User: One target leucine lies against three side chains of this antibody Fv. The target is the sulfur carrier protein ThiS from a Myxococcales bacterium.

Target: MGEAPTDSANAVGVEVEIVVNGDATKLSGSSSVADLLVSLDMSDRRVAVAVNRNIVVRSSYRDVQLASGDRIEILEAVGGG

Starting Fv: VH: QVQLVESGAEVKKPGSSVKVSCKASGGLFDYDQFSWVRQAPGRGLEWMGRFIQLFNQANYAQNFPGRVTITADKSTSTVYMELRSLTSDDTAVYYCARGFFDLSFDVWGQGTMVTVSS VL: AIRMTQSPSTLSASVGDRVTITCRASQTIRDFLAWYQQKPGKAPKLLIYDANSLQSGVPSRFSGSGSGTEFTLTISSLQPDDFATYYCQQHDPNQPPTFGQGTRLEIK

Backbone model:
């Protein structure tokens, strides 16, 4: 846990502002696809993800960073528990 | 390049069922969603349901309660739509359509005319 | 279900005219709006998705605009090949897709 606290010190106006399935969504700090799925409580869900119409496979979730203005589509399997 | 080729026109009696096929040249891709959309003569377009390849799951429009089944066979690259309990109101052209990841349909079959008459 | 309403129902115009067709949604669909062209006896052809994104292979005289509940399709200089019926369609990921009733474009 050695990450600098500068992100929290600069939090005002410093957020990633994205659109998820058409809904405006804000992410603070670290902003990978994996982080988004955690924030939506979807990390264990059966999903498919696209960022700006490009597929992001599960093995890439931690490596794909989101930027303000990104459009994310999440498709979830129905009825899976 | 995906092309969708549908089965031939059908003439059906009321109360029967019809099953239309849609073969995808180039295969069924994991992130494709295949929909069935119908159009009665001189009328607009009506979405019937979709099949999501990645999840092997179908979703259906609510205006066809219990009458529609959509399936896929990946080994033959074919998607099927079965409509049961036909009435004359079901006379229409039935299109299969593909959306890559979403339901903006960028590839369409040529359409299958289904005529329901006594 | 989200209702999609197009206007006008029929539009007559001359080659070279600028043509605008309007589509309204009964609730916000953000920018999840597609436009299709359909000629008699043919399947619809996707022109525009995400309100203003031009589908590959579609002539640049076609453009889309709008967000929320009001959208337009514009043909900047009408060509004879553009005689057709045009449909809007919402593709909101949270809703089953629905189509407008269509706009028939007639060349004078």
């Amino acid at each position: 846990m050695g990450e600098a606290p500068t992100d929290s010190a600069n939090a005002v106006g410093v957020e990633v502002e994205i659109v998820v399935n058409g809904d405006a969504t804000k992410l603070s700090g670290s902003s990978s696809v994996a982080d988004l799925l955690v924030s939506l409580d979807m990390s264990d869900r059966r999903v498919a993800v696209a960022v700006n119409r490009n597929i992001v496979v599960r093995s890439s979730y931690r490596d794909v960073q989101l930027a303000s203005g990104d459009r994310i589509e999440i498709l979830e399997a129905v009825g899976g528990g | 390049q995906v092309q969708l080729v549908e089965s031939g026109a059908e003439v059906k009696k009321p109360g029967s069922s019809v099953k239309v096929s849609c073969k995808a040249s180039g295969g069924l891709f994991d992130y494709d969603q295949f929909s069935w959309v119908r159009q009665a003569p001189g009328r607009g377009l009506e979405w019937m349901g979709r099949f999501i390849q990645l999840f092997n799951q179908a979703n259906y429009a609510q205006n066809f309660p219990g009458r529609v089944t959509i399936t896929a066979d990946k080994s033959t690259s074919t998607v099927y739509m079965e409509l049961r309990s036909l009435t004359s109101d079901d006379t229409a052209v039935y299109y299969c359509a593909r959306g890559f990841f979403d339901l903006s349909f960028d590839v369409w079959g040529q359409g299958t005319m289904v005529t329901v008459s006594s | 279900a989200i209702r999609m309403t197009q206007s006008p129902s029929t539009l007559s115009a001359s080659v070279g005219d600028r043509v605008t067709i309007t589509c309204r949604a009964s609730q916000t669909i953000r920018d999840f709006l597609a436009w299709y062209q359909q000629k008699p006896g043919k399947a619809p052809k996707l022109l525009i998705y995400d309100a203003n994104s031009l589908q590959s292979g579609v002539p640049s005289r076609f453009s889309g605009s709008g967000s929320g509940t009001e959208f337009t399709l514009t043909i900047s200089s009408l060509q004879p090949d553009d005689f057709a019926t045009y449909y809007c369609q919402q593709h909101d990921p949270n809703q089953p897709p629905t189509f407008g009733q269509g706009t028939r474009l007639e060349i004078k």

How do they meet?

Reply: Every structure and binding effect here is computed, not measured. Numbering is sequential along each chain; HC and LC mark the binder's heavy and light chains, and unmarked residues are the target's. That leucine, L75, shares a strand surface with A48, V49 and A50, covered by HC loops. The LC faces N21, G22, R53 and R71.

User: What does LC R30→Y do? This CDR-L1 arginine contacts G22 and forms a salt bridge with D23.

Reply: It is predicted to impair binding severely. No reliable pose emerges, so blaming the lost charge pair is only an inference.

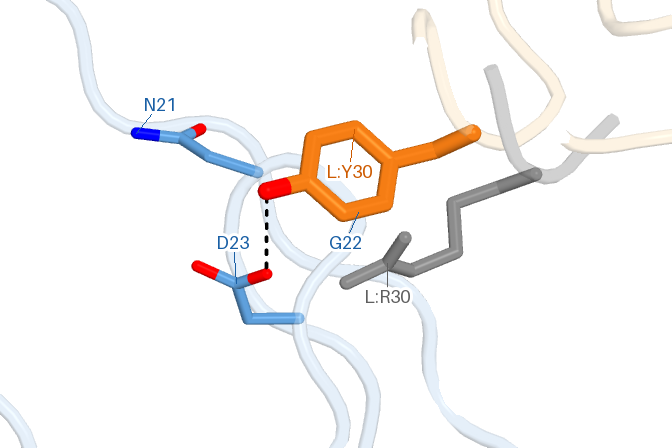
LC R30→Y near target N21, G22 and D23, with the old side chain gray, the new one orange and the target blue. Dashes in these pictures mark polar contacts in a single prediction; the discussion ignores those that don't recur across predictions.

User: And HC F55→Y, HC F101→I and LC N94→L? The phenylalanines flank L75, and the asparagine hydrogen-bonds to N21's backbone.

Reply: This candidate is far less likely to bind, by the model. Its placement is uncertain, and no edit can be singled out.

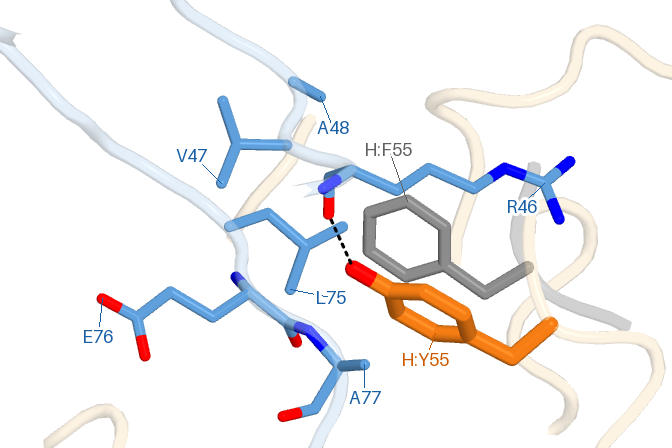
HC F55→Y beside target R46, A48 and L75.

User: What about HC R50→H, HC N59→K and LC Y49→T? The first grazes L75, the second has no lasting contact, and the framework tyrosine rests against R53.

Reply: The predicted effect is strongly negative. Again there is no trustworthy pose to explain it, and the start remains the running best.

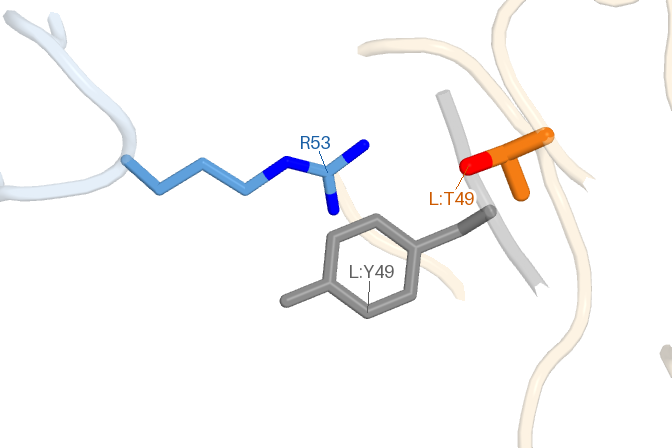
LC Y49→T beside target R53.

User: HC L54→I changes a CDR-H2 residue that brushes R46 and A48. Does it matter?

Reply: The predicted effect is neutral, and the edit is left behind. Isoleucine settles against A48, probably just trading one similar hydrophobe for another.

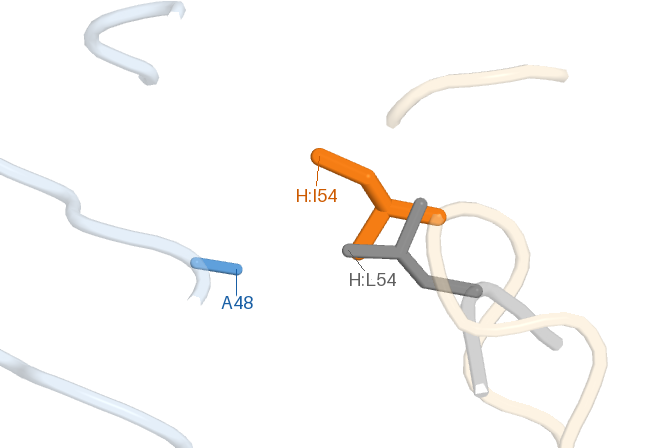
HC L54→I beside target A48.

User: How about HC Q57→E with LC F32→Y? The glutamine lies along A77 and V78, bonding to V78's backbone; the phenylalanine touches G22.

Reply: The pair is predicted to stabilize the complex and enters the running best. Glutamate adds a backbone hydrogen bond to G79. Tyrosine reaches N21, R71 and E73, hydrogen-bonding to E73 and G22's backbone. Its hydroxyl plausibly suits this polar patch, though either edit could carry the gain.

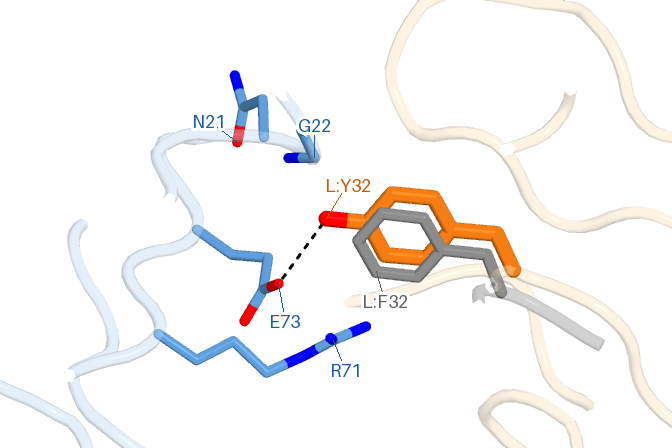
LC F32→Y among target N21, G22, R71 and E73.

User: And LC R30→Y on this background, where arginine still meets G22 and pairs with D23?

Reply: It is inferior by the score and is dropped. Tyrosine touches both and hydrogen-bonds to D23, which apparently does not replace the salt bridge here.

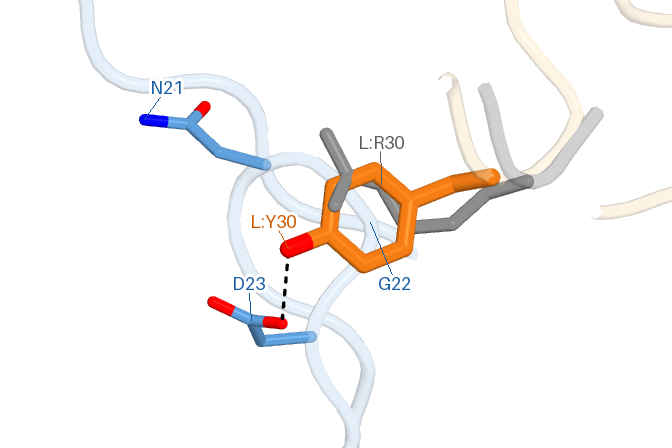
LC R30→Y near target N21, G22 and D23.

User: Suppose LC R30→Y comes with HC L54→I and HC D102→F. The arginine pairs with D23, the leucine skims A48, and the CDR-H3 aspartate pairs with R53.

Reply: Together they are predicted to improve binding, and all are kept. LC Y30 lies on G22 and D23, HC I54 still skims A48, and HC F102 rests on E73. Removing an acid near E73 may relieve repulsion. The other edits did not help alone, which points toward HC F102 without isolating it.

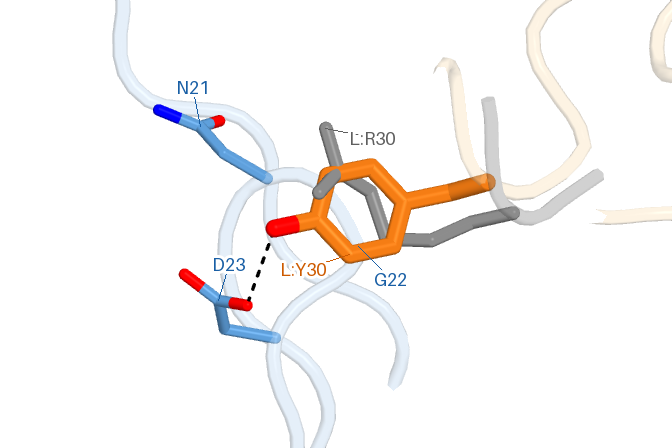
LC R30→Y beside target N21, G22 and D23.

User: What of LC D92→L, at a CDR-L3 position with no persistent contact?

Reply: The predicted effect is positive, so it joins the running best. Leucine only grazes N21, but nearby LC N94 now touches L75 and hydrogen-bonds to the backbone of I74 and E76. The benefit seems indirect, perhaps from a repositioned loop.

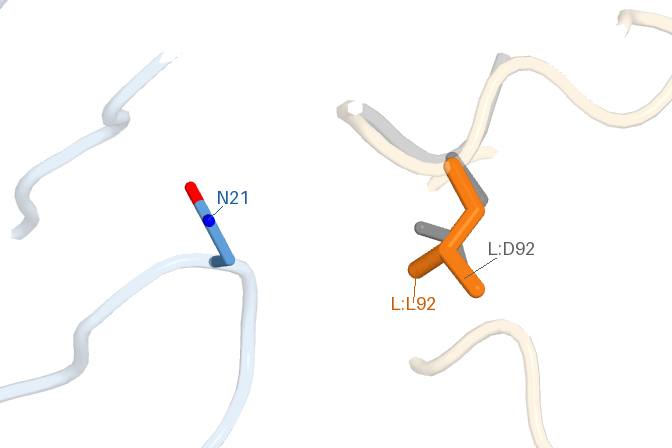
LC D92→L near target N21.

User: Then HC L103→S, LC Y49→L, LC H91→Y and LC Q95→T? Only the HC leucine reaches the target, brushing R53.

Reply: This candidate is superior by the score and becomes the running best. None of the new side chains holds a target contact. HC Y31 gains V57 and HC F102 gains A50, but other packing disappears, so contacts do not explain the result.

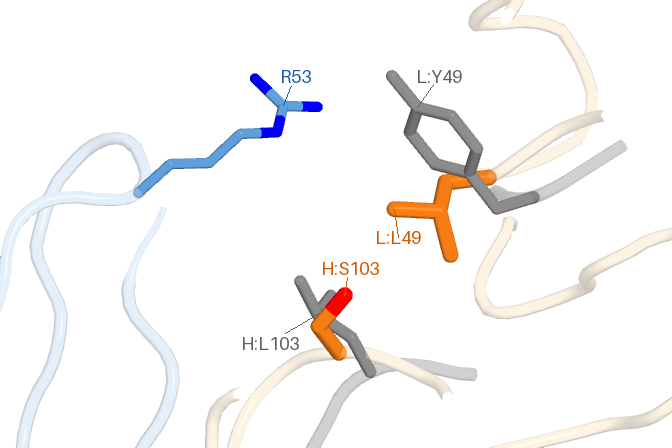
HC L103→S and LC Y49→L near target R53.

User: What about HC Y31→L, LC D31→N and LC N52→S? The tyrosine covers A48, I55 and V57, the aspartate pairs with R71, and the asparagine makes no contact.

Reply: Predicted binding is essentially unchanged, and the running best stands. Leucine keeps only I55, and the salt bridge goes. These peripheral contacts may be dispensable, or offset as HC N59 reaches V78 and HC F101 regains I55.

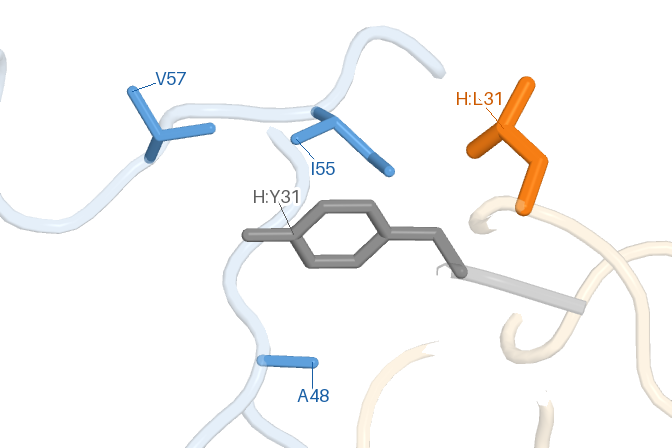
HC Y31→L beside target A48, I55 and V57.

User: Consider HC F55→H, HC F101→W, LC D50→A and LC P93→S. HC F55 spans R46 to A48 and L75 to A77, while HC F101 covers A48 to A50 and L75. The aspartate bridges R53 and R71; the proline touches N21.

Reply: The set is predicted to destabilize the complex greatly. Histidine keeps most contacts, tryptophan spreads further and serine still meets N21, but alanine loses both bridges. A more polar ring, extra bulk or the missing charge could each be responsible.

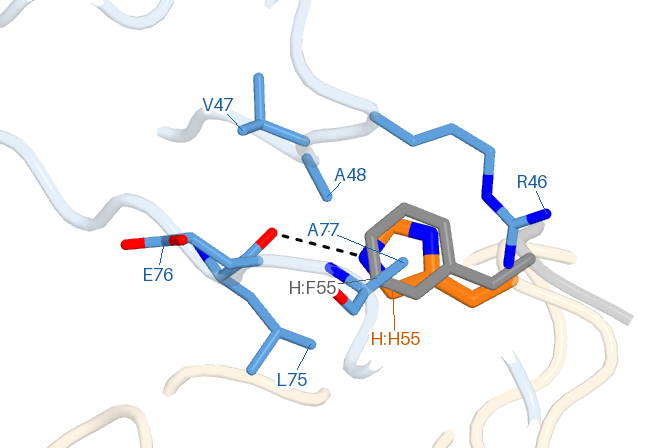
HC F55→H among target R46, A48, L75 and A77.

User: And HC F55→V, HC F101→L and LC Y30→R? Those rings flank L75, and the tyrosine lies on G22 and D23.

Reply: The predicted effect is heavily negative. Valine retains only L75 and A77, leucine only L75, and arginine meets V19 without recovering its D23 bridge. Thinner coverage of the hydrophobic strands is a plausible cause.

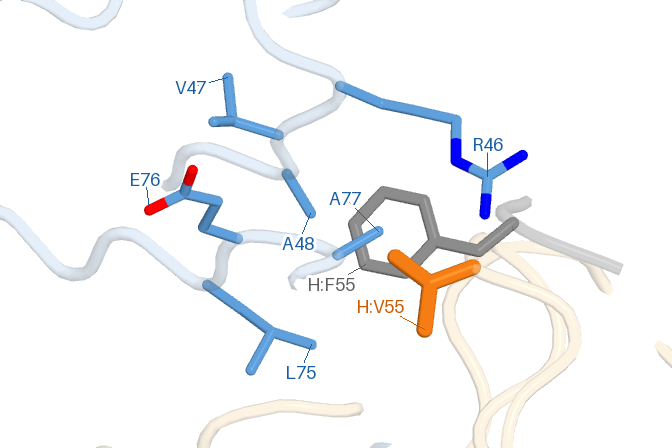
HC F55→V among target R46, A48, L75 and A77.

User: What if HC F101→L comes with LC D50→Q and LC L92→Y? That alters the ring on A48 to A50 and L75, the acid between R53 and R71, and the leucine grazing N21.

Reply: It is level with the running best by the score and is not adopted. Leucine again keeps just L75, but HC F102 moves onto A48, V49 and I55, seemingly filling in. Glutamine rests on R71, and tyrosine bonds to N21's backbone. So neither the HC F101 ring nor the LC D50 charge looks indispensable.

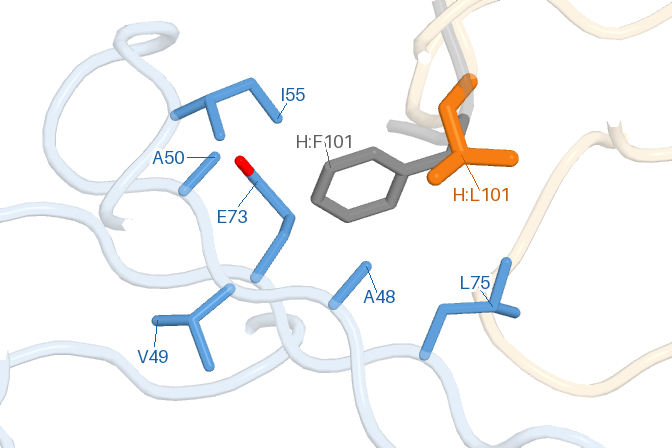
HC F101→L near target A48, V49, A50 and L75.

User: How about HC F100→L and HC F102→I? The first touches I55, the second A50, R53 and E73.

Reply: No real change in binding is predicted, so neither is kept. Leucine loses contact and isoleucine only skims R53 and E73, while HC F101 picks up I55. The central ring may compensate for its smaller neighbors.

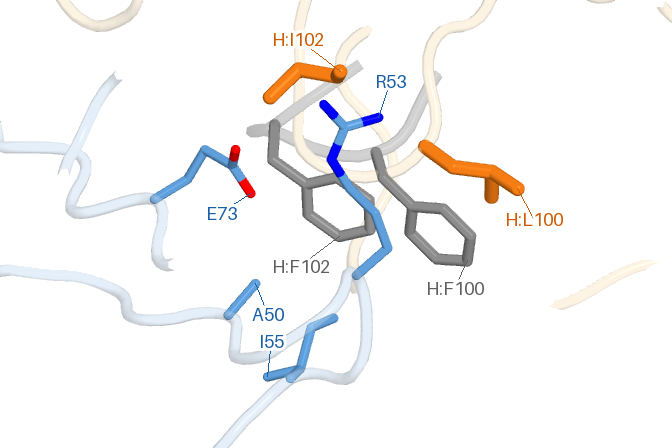
HC F102→I and HC F100→L near target A50, R53, I55 and E73.

User: Next, HC F55→W, HC F100→Y, LC Y32→S and LC N94→D? The phenylalanines sit by L75 and I55, respectively. The tyrosine bonds to G22 and E73, the asparagine to I74 and E76.

Reply: By the model, this candidate is much less likely to bind. Tryptophan keeps most contacts and HC Y100 bonds to R53's backbone, but both LC positions lose their hydrogen bonds. Aspartate cannot donate to backbone carbonyls as asparagine can, and serine is probably too short, though the blame cannot be divided.

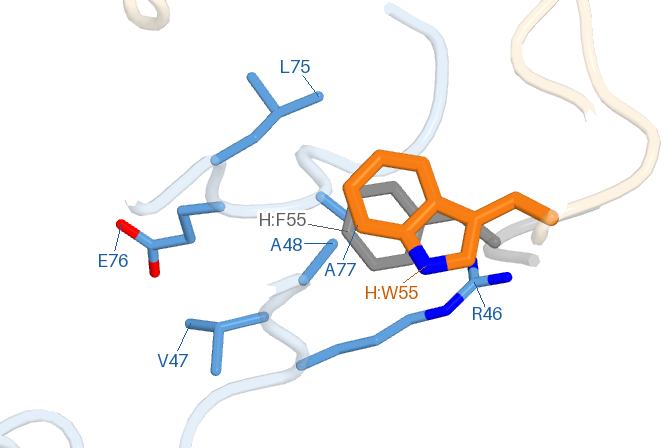
HC F55→W among target R46, A48, L75 and A77.

User: And HC F100→W, HC F102→Y, LC D50→N and LC N94→I? The rings cover I55, A50, R53 and E73; the aspartate bridges both arginines; the asparagine holds the I74 and E76 backbone.

Reply: They are predicted to impair binding. Both new rings reach R53, but LC N50 merely brushes it, and LC I94 only grazes N21. Losing the strand hydrogen bonds may matter most, since an earlier candidate tolerates losing the LC D50 charge.

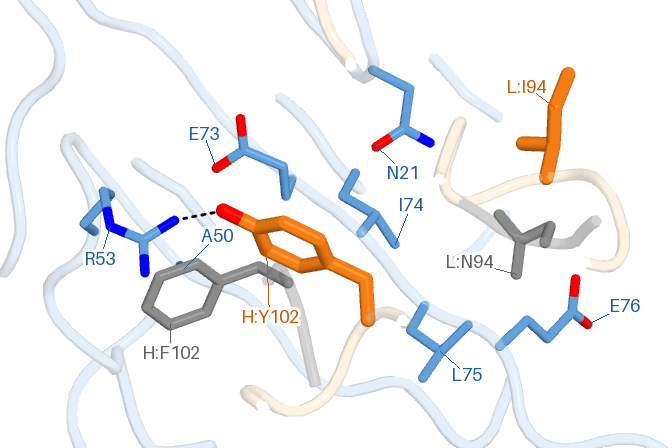
HC F102→Y and LC N94→I near target N21, R53, E73, I74 and E76.

User: What about LC Y30→N with LC Y32→W? The first lies on G22 and D23; the second touches N21 and R71 and bonds to G22 and E73.

Reply: The pair is far inferior by the score. Asparagine bonds to G22's backbone, while tryptophan rests on G22 and E73 without hydrogen bonds. The missing hydroxyl is a likely contributor, though not isolated.

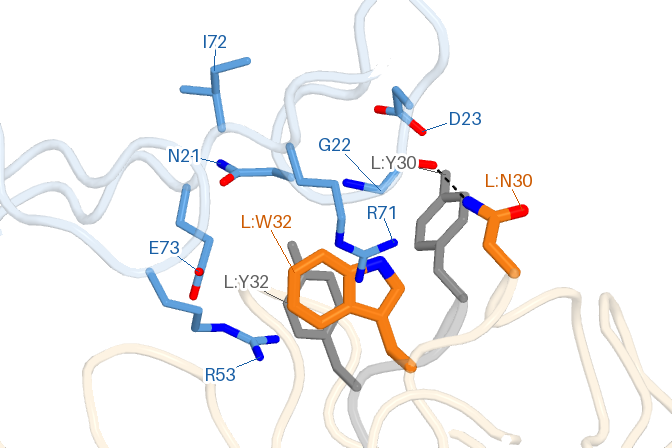
LC Y32→W and LC Y30→N near target G22, D23, R71 and E73.

User: And HC F55→Y, HC A58→D, LC Y30→N and LC L92→Y? The phenylalanine lies between R46 and L75, and the alanine skims G80 and G81. The tyrosine covers G22 and D23, and the leucine grazes N21.

Reply: They are predicted to destabilize the complex sharply. HC Y55 bonds to the backbone of A48 and L75 but stops packing against them, suggesting its hydroxyl displaces the ring. LC N30 bonds to N21 and D23, while HC D58 and LC Y92 make only glancing contact. Any of these could contribute.

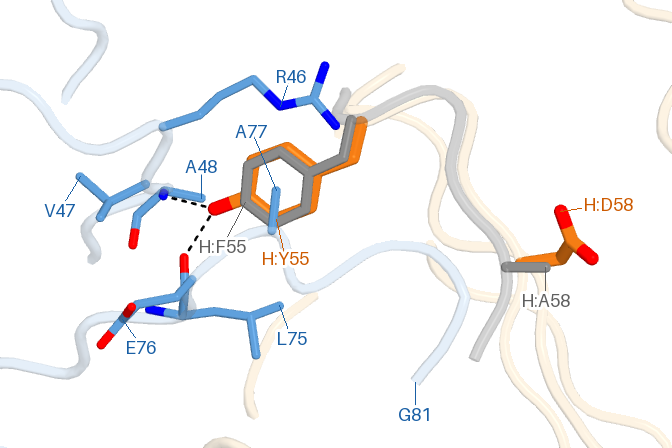
HC F55→Y and HC A58→D near target R46, A48, L75 and G81.

User: Which design is best overall?

Reply: The candidate that introduces HC L103→S, LC Y49→L, LC H91→Y and LC Q95→T. It also carries HC L54→I, HC Q57→E, HC D102→F, LC R30→Y, LC F32→Y and LC D92→L. It is predicted to bind far better than the start, with a confidently modelled interface.

Final Fv: VH: QVQLVESGAEVKKPGSSVKVSCKASGGLFDYDQFSWVRQAPGRGLEWMGRFIQIFNEANYAQNFPGRVTITADKSTSTVYMELRSLTSDDTAVYYCARGFFFSSFDVWGQGTMVTVSS VL: AIRMTQSPSTLSASVGDRVTITCRASQTIYDYLAWYQQKPGKAPKLLILDANSLQSGVPSRFSGSGSGTEFTLTISSLQPDDFATYYCQQYLPNTPPTFGQGTRLEIK

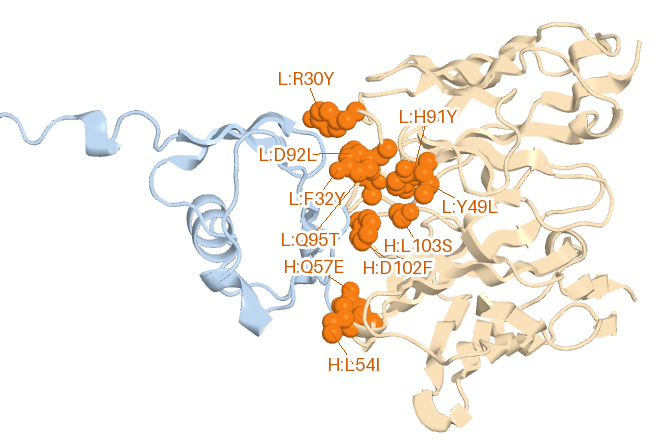
The final complex, with the target pale blue, the binder pale orange and side chains differing from the start as orange spheres.

User: What does this target want from a binder?

Reply: The predictions favor hydrophobic cover over A48 to A50 and L75, supplied by HC F55 and a ring at HC 101 or 102. Around it they favor well-placed hydrogen bonds: LC Y32 to G22 and E73, LC N94 to the I74 and E76 backbone, and HC E57 to the V78 and G79 backbone. Leucine is preferred to aspartate at LC 92, and a hydrophobe seems to suit HC 102, beside E73.

Avoid replacing HC F55, LC Y32 or LC N94: every candidate that does so fares worse in the predictions, although always with other edits. Salt bridges look more negotiable, but remove the one to D23 cautiously, since LC R30→Y is favored only in combination.